Engineer: What stands out at this site is a tyrosine near the end of the target's last helix, in a stretch rich in leucine and methionine. The target is a cyclic nucleotide-binding domain-containing protein from Nitrospirota: MMEFKDVFEKFDIFNGLDETEKKHIAGLLKRMSFKEDEEIYKEDEDGGTLYFLTNGKVRICKMSTEGDILPYALVKSGEMFGLMSFVDGSKHSAIALADKDCEAVKLERRDVEELMEQDPKMAAKVYKVIAIHLAEIIRSMNNQYMDLTSYMFRKG

The starting design is a 79-residue minibinder: MSASELRDYALEKIKKTIKEKIEDDDDDDESSEEFFEEIQGVVMESVEEIKKSSDDDEESKEVIFEIQQFFNLMRLISL

Folding the sequences together gives this model.
Amino acid sequence: MMEFKDVFEKFDIFNGLDETEKKHIAGLLKRMSFKEDEEIYKEDEDGGTLYFLTNGKVRICKMSTEGDILPYALVKSGEMFGLMSFVDGSKHSAIALADKDCEAVKLERRDVEELMEQDPKMAAKVYKVIAIHLAEIIRSMNNQYMDLTSYMFRKG
Amino acid sequence: MSASELRDYALEKIKKTIKEKIEDDDDDDESSEEFFEEIQGVVMESVEEIKKSSDDDEESKEVIFEIQQFFNLMRLISL
């Protein structure tokens, strides 16, 4: 059964998993739909859901001191959001809003923690895949930081 | 212009540009990394304005560092 084949092909984070592992994770995934401007999560809300955006766009926003909701980033199809709060159980640090009608797949932290009790090796592979992804993002951020530093202090 | 005034001016300009780019986004194939590359370009333009506008090299470095930290935070909250 090839449930969520579209997700496994669209998100390269899954490239390190074999077919048995993908089938097991597929049992933990659930499809979601959001309408334009629907609030997916709020700042300071309890986290624990990792979202894989399969269609559409999501605005990442912060509320200003004047009460305005200001956008800071756009999550595109083929990308994830809610990752940090999923990993460490922290509260969301931003507001996530559907930019247009969008579709996503979610993975709940609690389901992976239950997996840890039942199949620790598989749960470890899930967290390893996420850790590798975060390392890639951190390297990208560091590269941009170093580029900005070089540019900012360049004499020309 | 004071260091705090220069910082506030630059950050407001950057935030306004970010808002406009998000609202005007019409490229469904553009990745978040490509978006952040575009914003990095806007940040670099603001840095050039600060370098040209400032008489005090130490104050301009502090302002530029704060703008760099804002950009990092912007990326972190999108995760």

How do they meet?

Analyst: That tyrosine is the target's Tyr151. The binder's second and third helices lie against the helix carrying it, while its first helix covers the target strand around Tyr72. All structures and outcomes here are computed, so real binding may differ.

Engineer: Is E48D+N72M predicted to gain affinity over the start?

Analyst: Yes, predicted affinity improves, making this the best design so far. In the binder's second helix, Glu48 only rests against the target's Tyr151, whereas the shorter Asp48 also hydrogen-bonds to it. In the third helix, Asn72 hardly reaches the target, but Met72 lies against its Gln144 and Tyr145. Either swap could be responsible, and both carry forward.

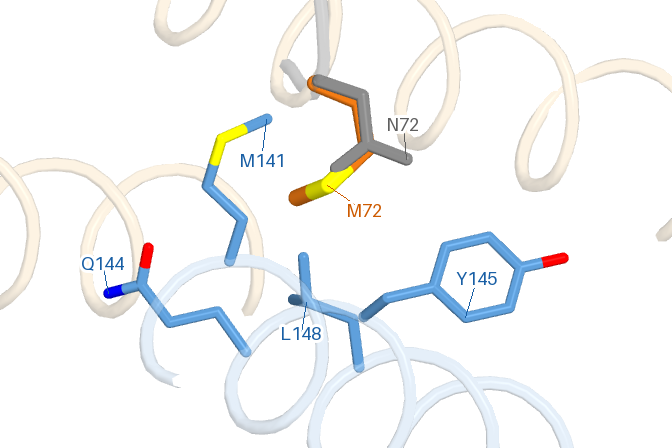
N72M near the target's Met141, Gln144, Tyr145 and Leu148, with the old side chain gray, the new one orange and target residues blue. Here and below, any dashes link polar atoms that lie close in one sampled model; some don't hold up in repeat predictions, and the text doesn't count them.

Engineer: Is Q40W+L79K an improvement or a regression against the best design so far?

Analyst: A large predicted regression, with no reliable placement of the binder. Its Gln40, in the second helix, normally hydrogen-bonds to the target's Gln144, and its terminal Leu79 nestles against the target's Met84 and Ile137. A bulky ring at the first spot or a charge at the greasy second could be to blame.

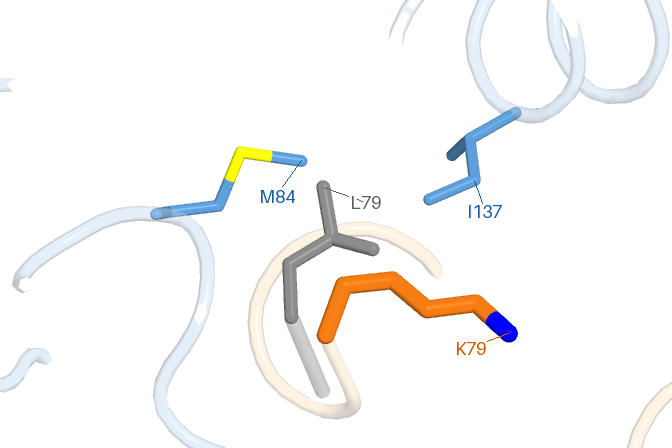
L79K with the target's Met84 and Ile137.

Engineer: Would D27L+S78P disrupt binding?

Analyst: Yes, predicted binding is badly disrupted, and the pose becomes uncertain. The binder's loop residue Asp27 has a backbone hydrogen bond to the target's Lys76, and its Ser78 grazes the target's Ile60 and Ala73. Proline may distort the end of the third helix, or the loop may need its aspartate.

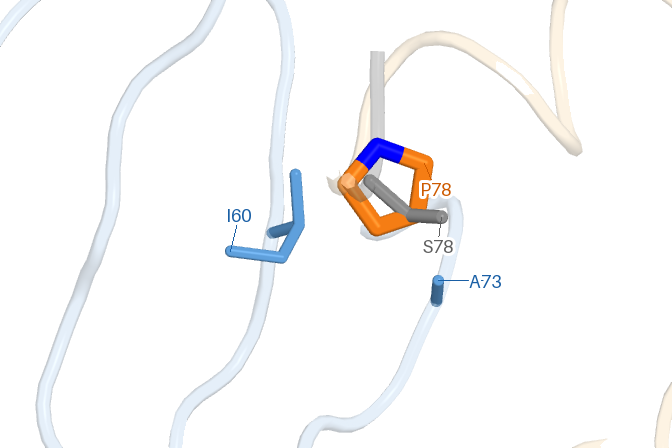
S78P with the target's Ile60 and Ala73.

Engineer: Does D27N+M74E bind more tightly?

Analyst: No, modelled binding is far weaker. Asn27 keeps the backbone bond and adds a hydrogen bond to the target's Lys57, but the binder's Asp25 loses its salt bridge there and its contact with the target's Leu74. In the third helix, Glu74 still meets the target's Tyr72, putting a charge where methionine was. Either change could be costly.

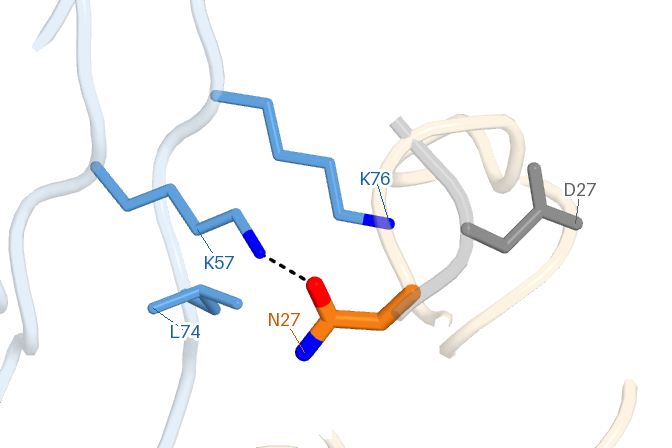
D27N with the target's Lys57, Leu74 and Lys76.

Engineer: Is M44K+V47I a gain in affinity?

Analyst: Yes, a large predicted gain, and this becomes the best design so far. In the binder's second helix, Lys44 keeps methionine's contacts with the target's Leu148 and Tyr151 and adds a salt bridge to Asp147. Lysine plausibly suits because it has a greasy stem and a charged tip. Ile47 touches Tyr151 as valine does, and the binder's Gln40 gains a hydrogen bond to Asp147, though some backbone bonds elsewhere disappear. The swaps share the credit.

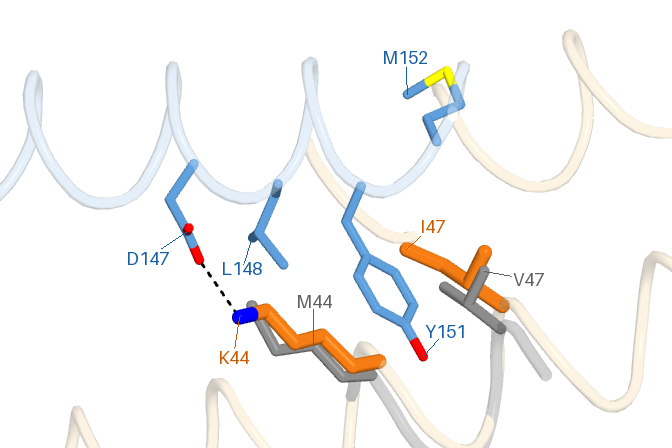
M44K+V47I with the target's Asp147, Leu148, Tyr151 and Met152.

Engineer: Is S31T a step forward or back?

Analyst: Neither; it is predicted to perform on par. Serine and threonine alike only brush the target's Glu79 from the binder's loop, so the extra methyl seems to have little to do.

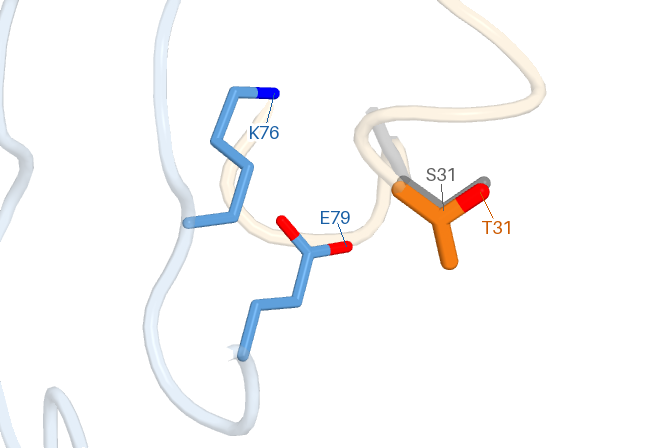
S31T with the target's Lys76 and Glu79.

Engineer: Would D28E+E37Q disturb binding?

Analyst: No, computed binding looks undisturbed. Neither acid at binder loop position 28 holds a lasting contact, and second-helix position 37 skims the target's Gln144 with or without its charge.

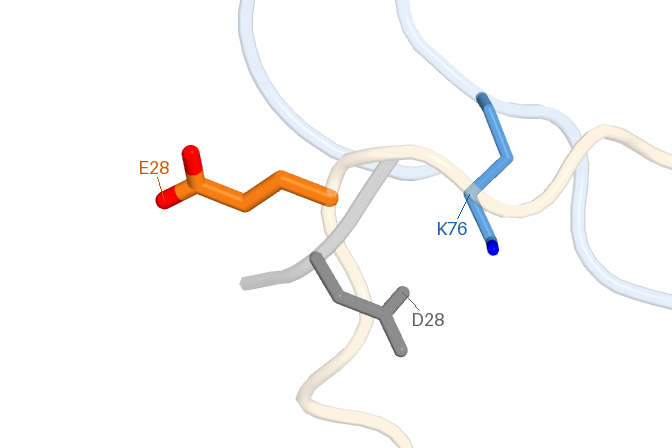
D28E with the target's Lys76.

Engineer: Does D48N+S78T hold the target more tightly?

Analyst: No, predicted binding is weaker. The binder's Asn48 keeps the hydrogen bond and packing with the target's Tyr151, while position 78 shifts from the target's Ile60 to Ala73. Losing the charge or adding a branch at the helix end might matter, but the contacts don't settle it.

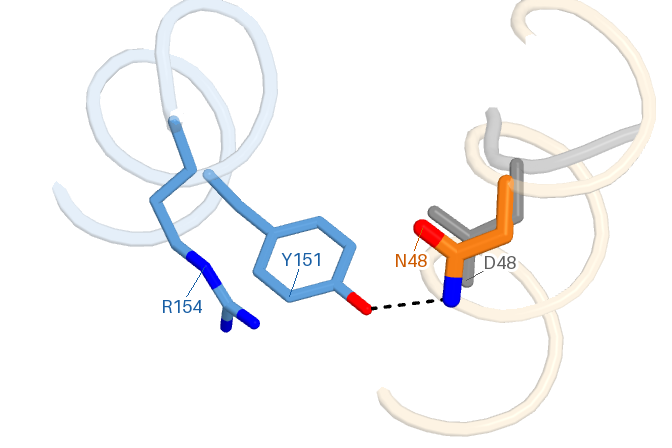
D48N with the target's Tyr151 and Arg154.

Engineer: Does E30A+E37D raise affinity?

Analyst: No, expected affinity is about the same. Binder loop position 30 bonds to the target's Lys76 through its backbone, which alanine does too. Asp37 gains a hydrogen bond to the target's Gln144, without evident benefit.

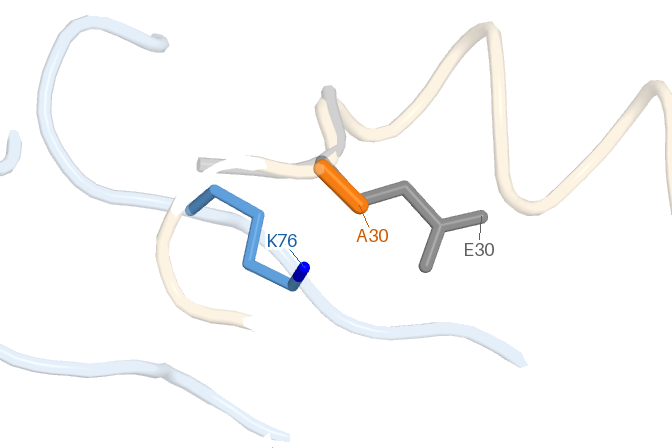
E30A with the target's Lys76.

Engineer: Is R75Y+L79Q better or worse?

Analyst: Far worse in the prediction. In the binder's third helix, Tyr75 keeps arginine's hydrogen bond to the target's Ser140 but loses the one to Gln144. Gln79 retains the backbone bonds to the target's Gly82 and Leu83 but leaves Met84. The binder's Glu33 and Gln40 also lose their bonds to Ser140 and Gln144, respectively. I infer damage to the polar network, the greasy contact, or both.

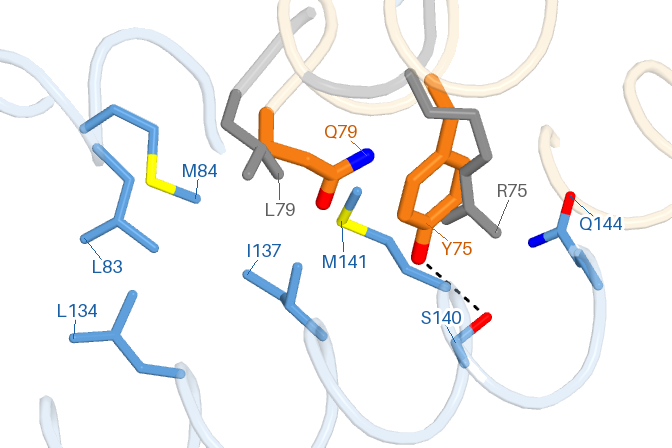
R75Y+L79Q with target residues including Met84, Ile137, Ser140, Met141 and Gln144.

Engineer: Would D48E on its own disrupt binding?

Analyst: Yes, predicted binding weakens. The restored glutamate both touches and hydrogen-bonds to the target's Tyr151, as aspartate does, so the contacts don't explain the loss. The shorter acid may simply fit better, which suggests it contributes to the gain from E48D+N72M.

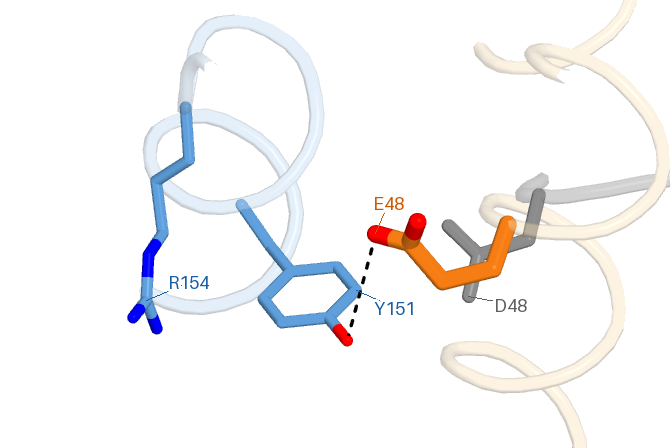
D48E with the target's Tyr151 and Arg154.

Engineer: Does E30D+E37R bind more tightly?

Analyst: No, modelled binding is essentially unchanged. The binder's Asp30 trades a backbone bond for a salt bridge with the target's Lys76, and Arg37 only grazes the target's Gln144. Even reversing the charge at 37 appears tolerated.

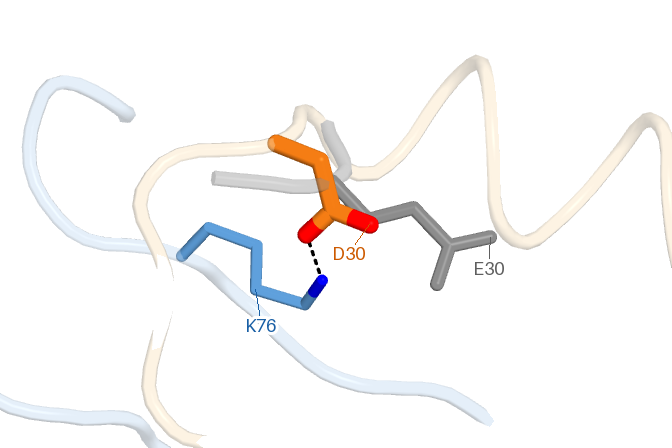
E30D with the target's Lys76.

Engineer: Is D26E a gain-of-affinity swap?

Analyst: No, predicted affinity stays level. Asp26 in the binder's loop scarcely meets the target's Lys57, and glutamate makes no stable contact, so little seems at stake.

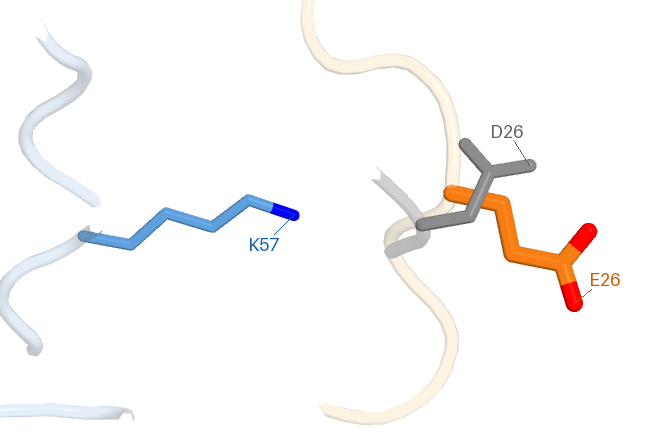
D26E with the target's Lys57.

Engineer: Is Q68I an improvement or a regression?

Analyst: A predicted improvement, and the new best design so far. Gln68, in the binder's third helix, hydrogen-bonds to the target's Thr149 and the backbone of Tyr145. Isoleucine gives up those bonds and sits against Tyr145, Leu148 and Thr149, while the binder's Ile47 gains contact with the target's Met152. This largely nonpolar patch apparently values hydrophobic packing over those hydrogen bonds.

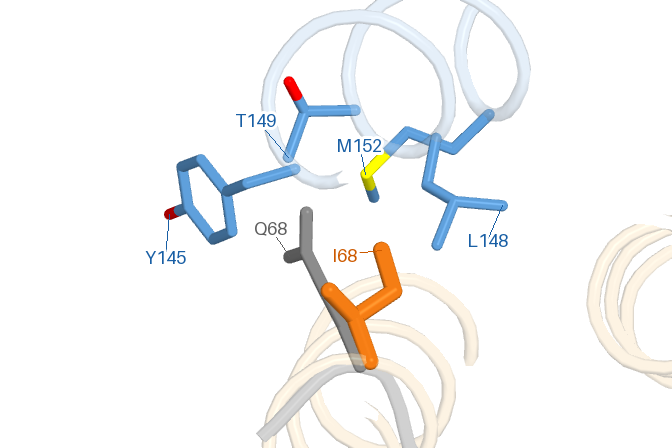
Q68I with the target's Tyr145, Leu148, Thr149 and Met152.

Engineer: Would E30F+F65G disrupt binding?

Analyst: No, it looks intact in the model. The binder's Phe30 keeps the backbone bond to the target's Lys76. Glycine at third-helix position 65 gives up phenylalanine's contact with the target's Met152, which seems dispensable, perhaps because other binder residues cover that methionine.

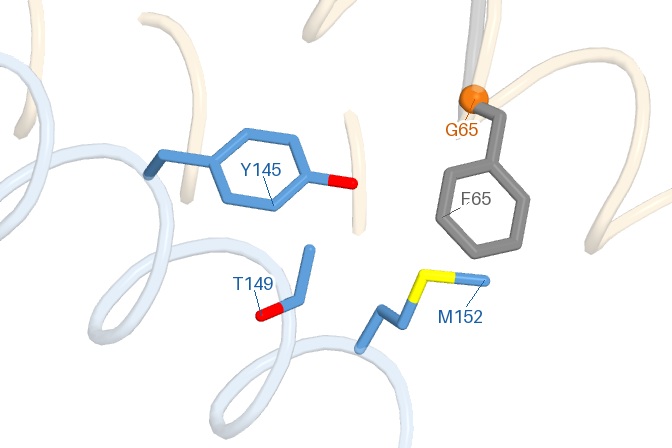
F65G with the target's Tyr145, Thr149 and Met152.

Engineer: Is F65M+S78A a tighter binder?

Analyst: No, predicted binding hardly moves. The binder's Met65 reaches the target's Tyr145 and Thr149 as well as Met152, but Ala78 draws back from Ile60. The binder's Met72 and Ile77 also lose contact with the target's Met141 and Ala94, respectively, so gains and losses may cancel.

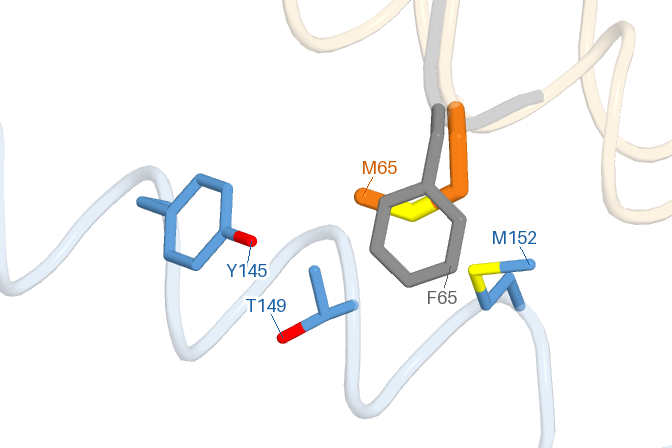
F65M with the target's Tyr145, Thr149 and Met152.

Engineer: Does I18T+S78A gain affinity?

Analyst: No, computed affinity is about level. In the binder's first helix, threonine rests on the target's Tyr72 as isoleucine does, perhaps helped by its similar branching. Ala78 again loosens contact with the target's Ile60 at no clear cost.

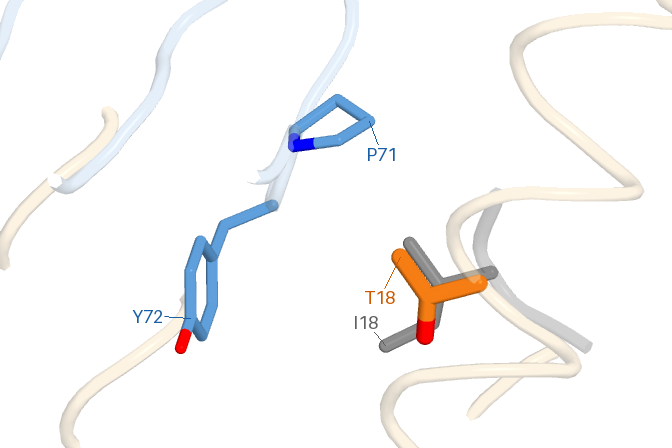
I18T with the target's Pro71 and Tyr72.

Engineer: Is K44I+K61L an advance or a setback?

Analyst: A predicted setback. The binder's Ile44 still touches the target's Leu148 and Tyr151, but the salt bridge to Asp147 goes, as does the binder's Gln40 bond to that aspartate. Leu61, in the third helix, keeps lysine's contacts with the target's Met152 and Phe153. The loss at Asp147 is the likelier cause, though neither swap is isolated.

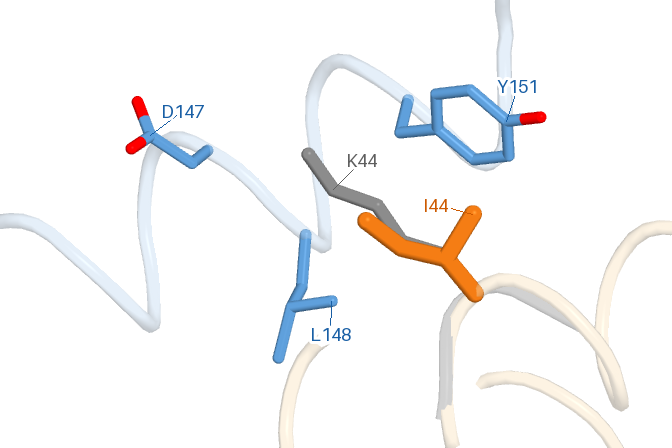
K44I with the target's Asp147, Leu148 and Tyr151.

Engineer: Would K61R+F65Y disturb binding?

Analyst: No, it is expected to stay about the same. The binder's Arg61 lies on the target's Met152 and Phe153 as lysine does, and Tyr65 adds Thr149 to its Met152 contact. The binder's Lys51 stops packing against Met152, with little apparent effect.

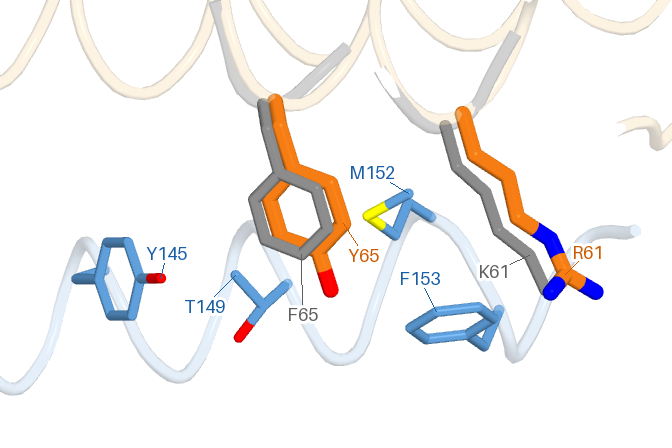
K61R+F65Y with the target's Tyr145, Thr149, Met152 and Phe153.

Engineer: Which design comes out best overall?

Analyst: The one carrying M44K+V47I+E48D+Q68I+N72M, which has a confidently modelled interface and is predicted to bind far better than the start: MSASELRDYALEKIKKTIKEKIEDDDDDDESSEEFFEEIQGVVKESIDEIKKSSDDDEESKEVIFEIIQFFMLMRLISL

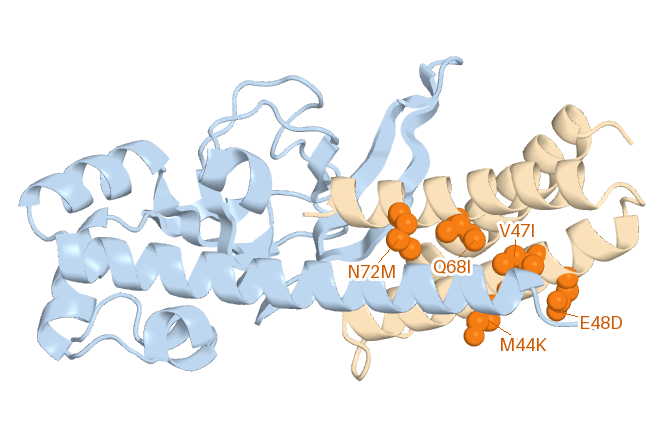
The whole final complex, with the target pale blue, the binder pale orange and side chains that differ from the start as orange spheres.

Engineer: What does this target want from a binder?

Analyst: The predictions favor nonpolar cover along the target's helix from Met141 to Met152, supplied by the binder's Ile47, Ile68, Phe71 and Met72, with isoleucine preferred to glutamine at 68. Beside that cover, they favor lysine at binder position 44, pairing with the target's Asp147, and aspartate over glutamate at 48, against the target's Tyr151.

They also favor keeping the binder's Gln40 and Arg75 bonded to the target's Gln144, its Leu79 against the target's Met84 and Ile137, its Met74 on the target's Tyr72, and its acidic loop by the target's Lys57. Swaps that look best avoided include tryptophan at binder position 40, tyrosine at 75, a polar residue at 79, a charge at 74, proline at 78 and replacing Asp27, although each appears only alongside another swap. Binder positions 26, 28, 30, 31, 37 and 65 look tolerant, and extra contacts there bring no clear predicted gain.